Student: The target is a cystatin domain-containing protein.

Target sequence: MAGGWNLKEISSKLPEDVEKGFKEVTQHLVGASYEPVLYAGSQVVAGFNYMIICKQILSDKDATEHLVKLVINVFNEKWSIVDIDEIV

Starting nanobody, numbered sequentially like the target: EVQLVESGGGLVQAGESLRLSCAASGSISSANFVGWYRQPPGKQREGVAAIINNGAAFYAESVKGRFAISKANAKNTVYLQMNSLRPEDTAVYYCKVYISGRSYWGQGTQVTVSS

Predicted starting complex, target first:
Amino acid sequence: MAGGWNLKEISSKLPEDVEKGFKEVTQHLVGASYEPVLYAGSQVVAGFNYMIICKQILSDKDATEHLVKLVINVFNEKWSIVDIDEIV
Amino acid sequence: EVQLVESGGGLVQAGESLRLSCAASGSISSANFVGWYRQPPGKQREGVAAIINNGAAFYAESVKGRFAISKANAKNTVYLQMNSLRPEDTAVYYCKVYISGRSYWGQGTQVTVSS
């Protein structure tokens, strides 16, 4: 079932396993922190992709904020970032 | 497949208001987000405002307090109310709908703020 996003589970709260993966992949990023705002869906791939809309807070002097779309993947219990796209 | 058509642009004086509309050819109620983007002359396209699926709205810092995004699901229409316009708001404004992993864009409407 590759290629289709499942959007029936849209929620303001991340599923527990997705939240763990989100923390694992975002806590090592340099230059910004990420706060989940909306869990926007999942996609079956080699593993799963998860779409999370986040507030991105840059580590610059102004603490610049952006709204971003983050896609993370889990495959063989390993989490990685697929994509980060700025929304605003 | 969703088609988007922006309207409401034009030439106005600084300090005036405009309201942009974006009519969608299909339902936008299930969109992950809808938003407005602008491309100032000679610059890259930048995000202005977005509404995510739960109804929360987000704005670029440069427009906070002056612009308001809204969505009328029954009309499949996204709006941008632009108040206290400034010359630096001059740009082509585009509507975007992100749905089912795909971005759909309108063709844009010109906003020009003089003086």
């Amino acid at each position: 079932m590759a290629g289709g996003w499942n959007l029936k589970e849209i929620s303001s709260k991340l599923p527990e396993d997705v939240e763990k993966g989100f923390k694992e992949v975002t806590q090592h990023l340099v230059g910004a922190s990420y706060e989940p705002v909306l869990y926007a869906g999942s996609q079956v791939v080699a593993g799963f992709n998860y779409m999370i809309i986040c507030k991105q807070i840059l580590s610059d002097k102004d603490a610049t904020e952006h709204l971003v779309k983050l896609v993370i993947n889990v495959f063989n219990e390993k989490w990685s970032i697929v994509d980060i796209d700025e929304i605003v | 497949e969703v088609q988007l058509v922006e309207s409401g642009g034009g030439l106005v004086q600084a300090g005036e208001s405009l309201r942009l509309s974006c009519a969608a050819s299909g339902s936008i109620s299930s969109a992950n987000f809808v938003g407005w983007y602008r491309q100032p002359p000679g610059k890259q396209r930048e995000g202005v405002a977005a509404i995510i699926n739960n109804g929360a709205a987000f704005y670029a810092e440069s427009v906070k307090g002056r612009f308001a995004i809204s969505k009328a699901n029954a009309k499949n229409t996204v709006y941008l109310q632009m108040n206290s316009l400034r010359p630096e708001d001059t740009a082509v404004y585009y509507c975007k709908v992100y749905i089912s992993g795909r971005s759909y864009w309108g063709q844009g409407t010109q906003v020009t703020v003089s003086s």

Tutor: Every structure and outcome here is a prediction, with no measured affinity behind it.

Student: What do Y98→F and S100→G in the nanobody's CDR3 do?

Tutor: The predicted effect is positive, and this variant becomes the reference. F98 lies against target M51 and K69 as tyrosine did, so the hydroxyl seems dispensable. S100 grazed target W5 and L7, while glycine grazes only L7. Binder N32, I52 and N53 gain packing on target A40, V37 and L38, respectively, though neither substitution can take sole credit.

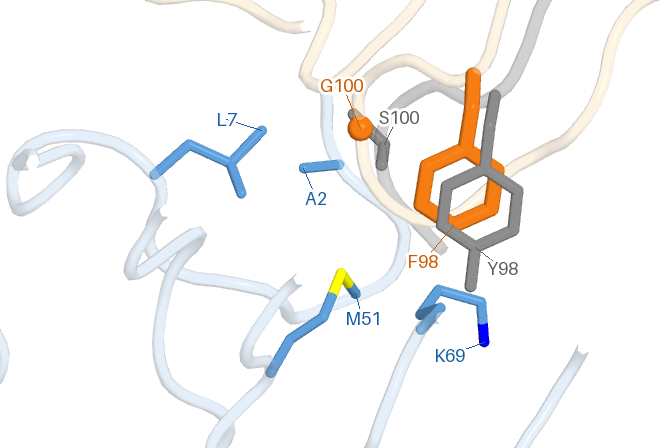
Y98→F and S100→G near target L7, M51 and K69, with old side chains gray, new ones orange and target residues blue. Throughout, dashed lines are the polar contacts of just the one model drawn; the description keeps to bonds found in a majority of the models.

Student: What about F33→W in CDR1, A50→S in CDR2 and F98→Q?

Tutor: That is a large predicted loss, with no reliable docking arrangement. In the reference, F33 rests on target I87, A50 brushes L67, I87 and V88, and F98 covers M51 and K69. Polar replacements at 50 and 98 may suit this greasy surface poorly, but the cause cannot be isolated.

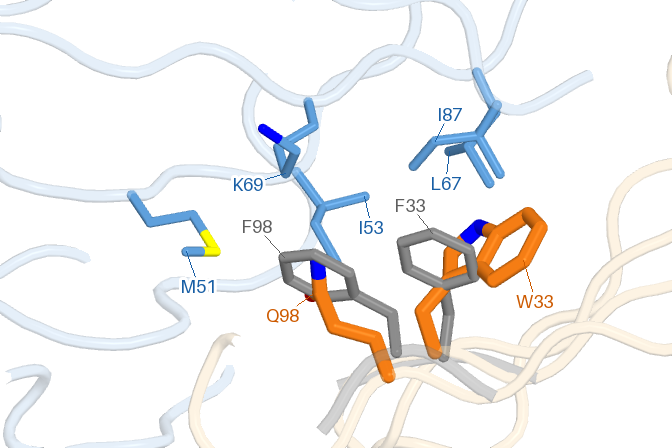
F98→Q and F33→W, laid onto the reference pose, near target M51, K69 and I87.

Student: And I52→T, N53→S and A57→T, all in CDR2?

Tutor: The variant comes out ahead in the prediction and is the new reference. T52 keeps isoleucine's contact with target I53 but gives up V37 and L38. S53 only skims target I10 and L38, where asparagine packed, and position 57 stays out of steady contact. Smaller side chains may let the neighbors settle: binder N54 gains a hydrogen bond to target S12, F58 reaches K55, and F33 meets I53.

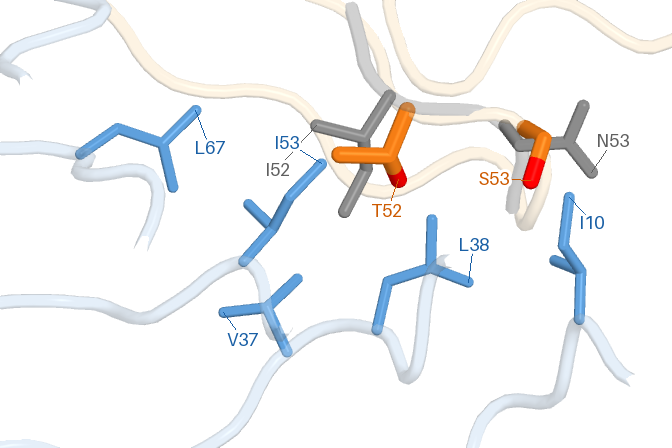
I52→T and N53→S near target I10, V37, L38 and I53.

Student: How do S30→R in CDR1 and G100→Y fare?

Tutor: The modelled interface deteriorates sharply, so the reference stays. Y100 packs against target L7, which glycine only grazed, and binder K64 gains a salt bridge to target E65. These additions don't explain the loss. R30 approaches target K8 as well as serine's neighbors L7 and I10, so repulsion between like charges might contribute.

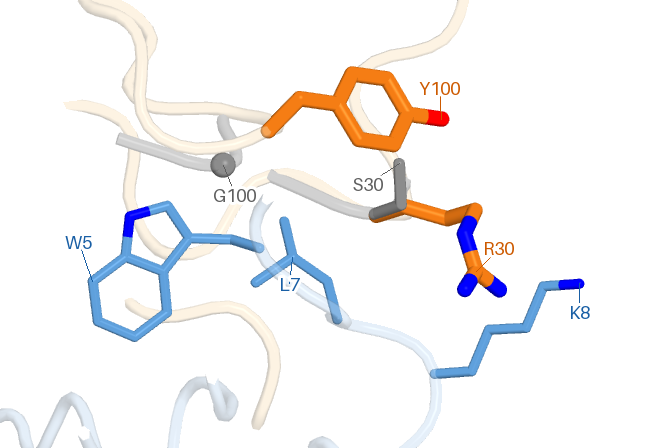
G100→Y and S30→R near target W5, L7 and K8.

Student: Suppose we take N32→R in CDR1, T52→S and G101→P in CDR3?

Tutor: It is predicted to bind far worse, and it docks differently. N32 had hydrogen-bonded to the backbone of target A40, whereas R32 lies on L29. Position 52 moves from target I53 to S80 and V82, and 101 from W5 to G31, Q56 and L58. Arginine's bulk or proline's rigidity may disfavor the original fit.

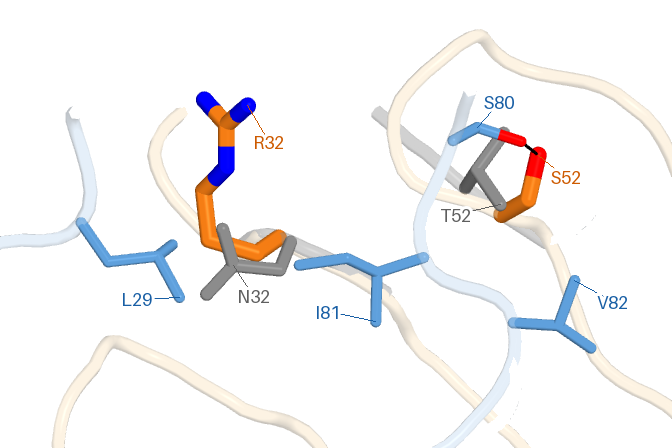
N32→R and T52→S near target L29, S80 and V82, with the old binder laid onto the new pose.

Student: What happens with N32→I, T52→D and, in CDR2, N54→I?

Tutor: The predicted effect is strongly negative, and the pose shifts. I32 leaves target A40 for Y34, and D52 leaves I53 to brush L29. N54 had packed on target L38 and hydrogen-bonded to S12 and the V37 backbone. Isoleucine's side chain cannot make such bonds and ends up on H28. Losing that polar anchor is one plausible cause.

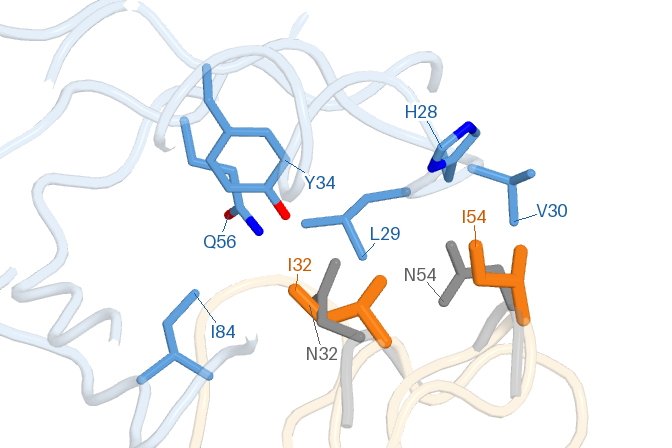
N32→I and N54→I near target H28, L29 and Y34, with the old binder laid onto the new pose.

Student: How about N32→V with Y59→D in CDR2?

Tutor: This brings a large predicted gain, and the variant becomes the reference. V32 gives up the hydrogen bond to target A40 but packs on both A40 and I53, while binder F33 and T52 lose their packing on I53. Position 59 just brushes target V88, before and after. A compact hydrophobic residue probably suits this nonpolar patch, although valine's contribution is not separated from aspartate's.

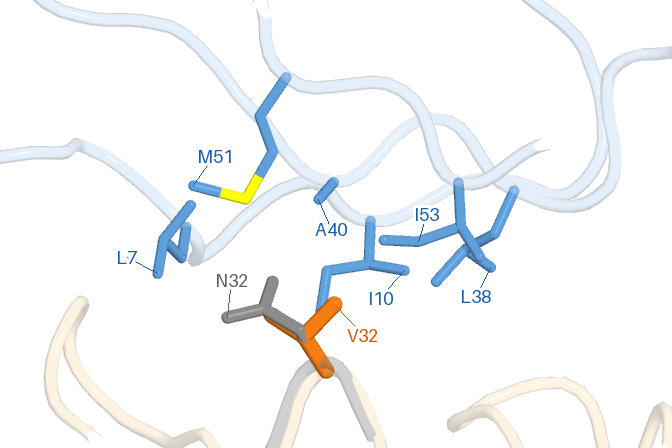
N32→V near target A40, M51 and I53.

Student: What of A50→W, N54→Y and F58→N, all in CDR2?

Tutor: The variant falls far behind in the prediction, adopting another pose. F58 had spread over target K55, E65, H66, L67 and V88, but N58 merely grazes S80. Y54 abandons the bonds to target S12 and V37 for H28 and L29, and W50 moves to I81 and V82. Two anchors vanish together, and tryptophan may not fit alanine's space.

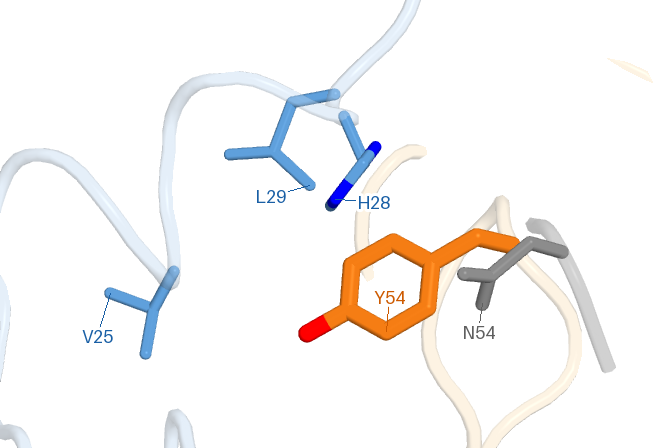
N54→Y near target V25, H28 and L29, with the old binder laid onto the new pose.

Student: And S53→I together with G100→V?

Tutor: It is predicted to bind worse. Binder I53 packs on target I10 and L38, which serine only skimmed, and V100 goes from glycine's light touch on L7 to packing on W5, L7 and M51. Added contact doesn't account for a loss, though branched side chains might strain these loops.

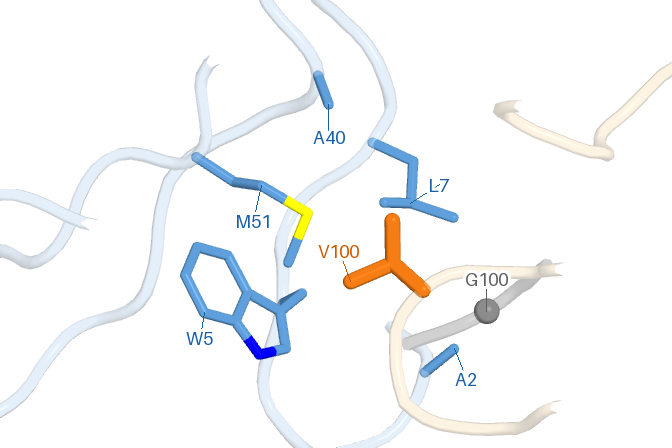
G100→V near target W5, L7 and M51.

Student: Where do S53→E and F98→V lead?

Tutor: To a large predicted loss and a displaced pose. E53 makes no lasting contact, losing serine's touch on target I10 and L38. V98 leaves target M51 and K69 and only brushes I84. Together with the earlier glutamine variant, this suggests that 98 needs a broad ring, though neither substitution came alone.

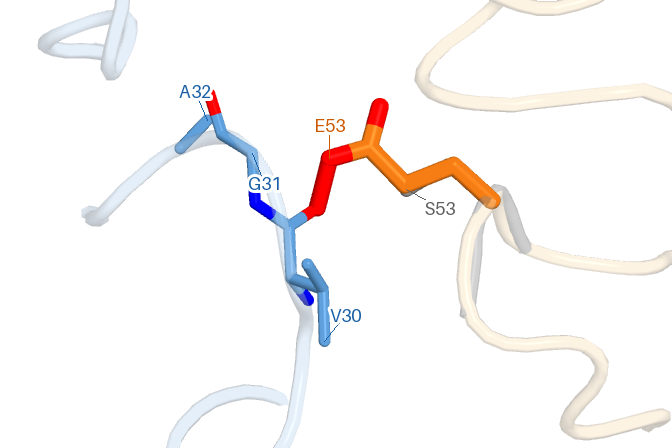
S53→E near target V30, G31 and A32, with the old binder laid onto the new pose.

Student: What about F33→W, S53→R and, in CDR2, A56→L?

Tutor: The modelled interface deteriorates. W33 still rests on target I87, R53 packs on I10, and L56 firms up alanine's faint contact with V37. However, binder N54 loses its hydrogen bond to target S12, perhaps because the larger residues nearby disturb its loop.

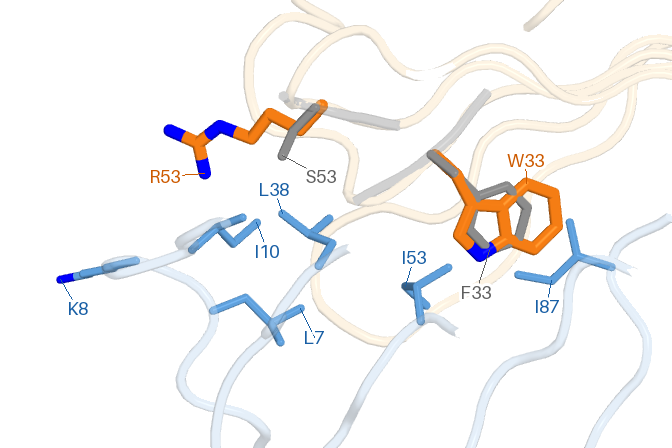
S53→R and F33→W near target I10, L38 and I87.

Student: How does A56→Y with G100→K compare?

Tutor: The prediction is essentially level, so the reference is kept. Y56 packs on target V37 and L67, where alanine only brushed V37, without evident benefit. K100 grazes target L7 just as glycine did, so a long, flexible side chain seems tolerable there.

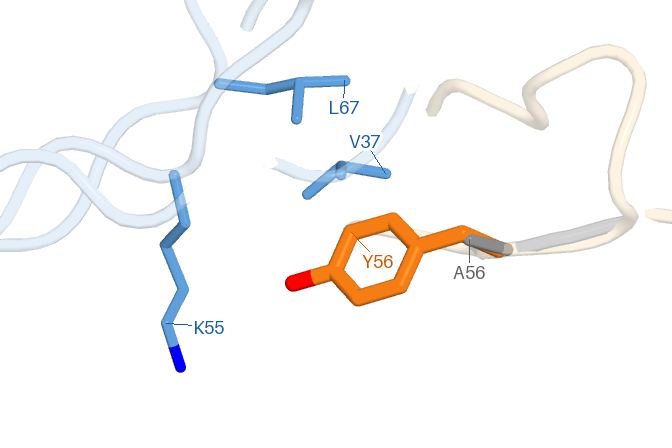
A56→Y near target V37, K55 and L67.

Student: And F33→Q with F58→G?

Tutor: The predicted effect is heavily negative, and no dependable pose emerges. The substitutions remove one ring from target I87 and another from the patch around H66, L67 and V88. That nonpolar coverage probably holds the nanobody in place, though the share of each ring is unknown.

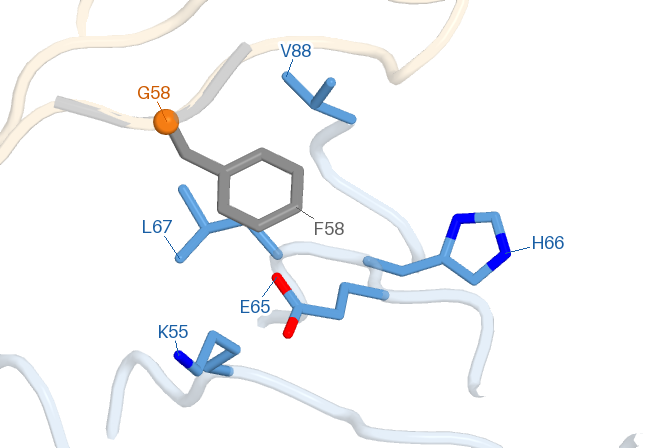
F58→G, laid onto the reference pose, near target K55, E65, H66, L67 and V88.

Student: What do S30→T and F33→L do?

Tutor: The variant is predicted to bind much worse. T30 skims target I10 like serine, and L33 still packs on I87. The visible damage is elsewhere: binder framework residue Y37 loses its hydrogen bond to the I87 backbone, and F98 comes off target K69. The ring at 33 may help position those contacts.

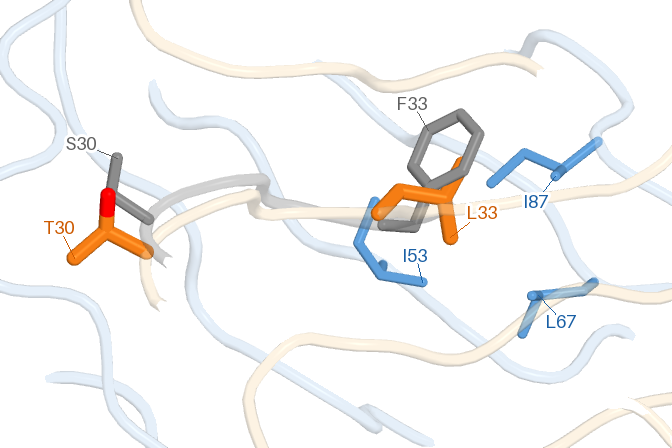
F33→L and S30→T near target I53, L67 and I87.

Student: Suppose it is S53→D and D59→N?

Tutor: There is no real predicted change, and the reference stands. D53 sits more closely on target I10 and L38 than serine, while N59 brushes V88 as aspartate did. A negative charge at 59 therefore looks unnecessary, unless the two effects cancel.

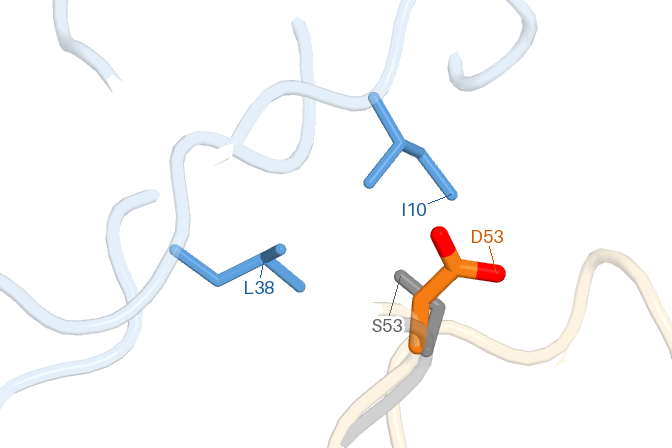
S53→D near target I10 and L38.

Student: What about S30→G, F33→L and S53→D?

Tutor: This one comes out far behind in the prediction. G30 still skims target I10, L33 lies on I87, and D53 packs on I10 and L38. Binder F98 gains target L7 but again loses K69, and the Y37 hydrogen bond disappears again. Both leucine variants show these same losses, which points toward F33→L, although position 30 also changes in each.

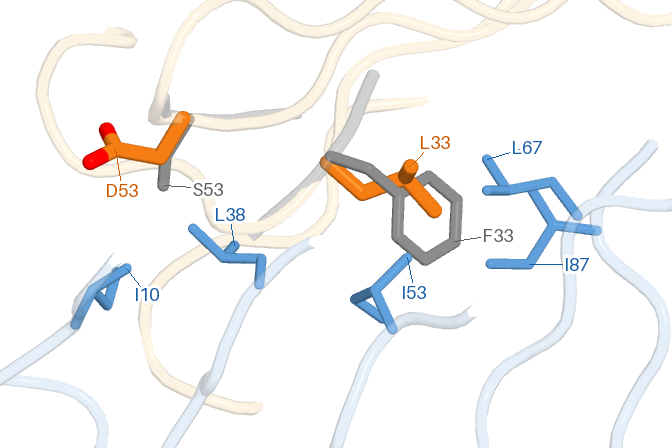
F33→L and S53→D near target I10, L38 and I87.

Student: How do F33→W and A56→Y fare together?

Tutor: The modelled interface is about as good as the reference, which stays. W33 keeps phenylalanine's contact with target I87, and Y56 again reaches V37 and L67. Tryptophan thus appears acceptable at 33, so the earlier losses that included it more likely arose from the accompanying substitutions.

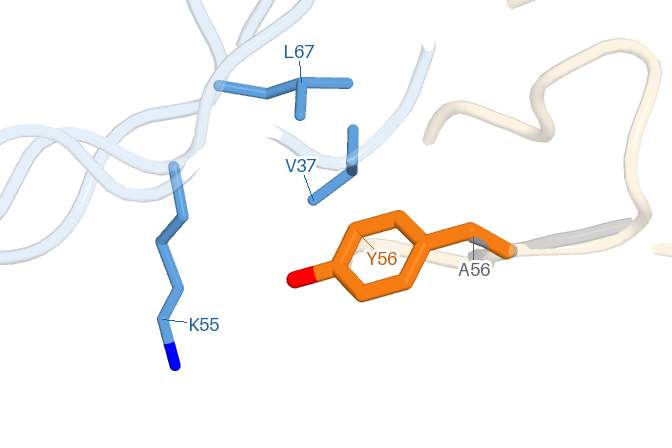
A56→Y near target V37, K55 and L67.

Student: And A50→V with F58→Y?

Tutor: The predicted loss is large. V50 presses on target I87 and V88, which alanine only brushed. Y58 keeps target L67 and gains V37, but lets go of K55, E65, H66 and V88. Binder N54 also loses its bonds to target S12 and V37. Either the bulk at 50 or the added hydroxyl could be pushing CDR2 out of place.

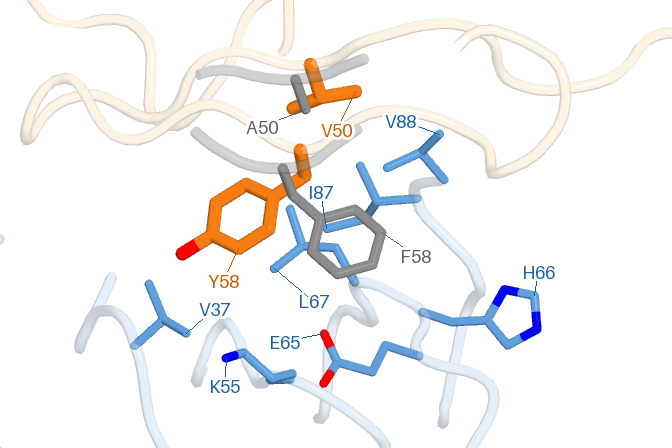
F58→Y and A50→V near target V37, L67, I87 and V88.

Student: Which design is best overall?

Tutor: The reference carrying N32→V, I52→T, N53→S, A57→T, Y59→D, Y98→F and S100→G, which is predicted to bind far better than the start, with a confidently modelled interface.

Final sequence: EVQLVESGGGLVQAGESLRLSCAASGSISSAVFVGWYRQPPGKQREGVAAITSNGATFDAESVKGRFAISKANAKNTVYLQMNSLRPEDTAVYYCKVFIGGRSYWGQGTQVTVSS

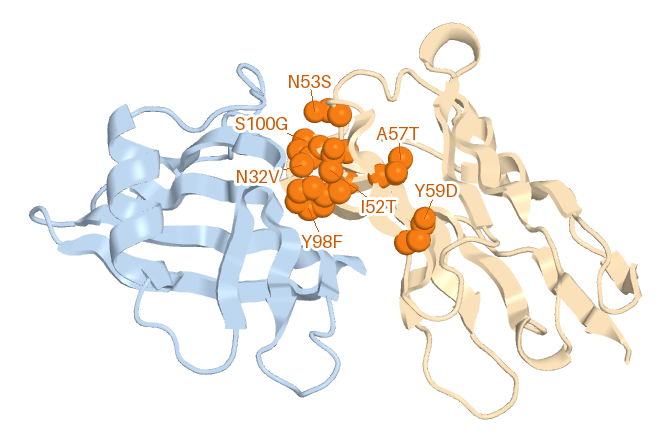
The whole final complex, with the target pale blue, the binder pale orange and side chains that differ from the start as orange spheres.

Student: So what does this target want from a binder?

Tutor: The predictions favor aromatic rings over its largely hydrophobic strands: phenylalanine or tryptophan at binder position 33 on target I87, F58 across K55, E65, H66, L67 and V88, and F98 on M51 and K69. They also favor compact, nonpolar V32 against target A40 and I53. Polar anchors complete the fit, with binder Y37 bonding to the target's I87 backbone and N54 to S12 and the V37 backbone.

Around these, the predictions favor alanine at binder position 50 and modest polar residues at 52 and 53, while 56, 59 and 100 tolerate some variation. They argue against removing the rings, replacing N54, enlarging A50 or adding bulk just to make more contact. Because the substitutions always come in groups, each single-position preference remains an inference.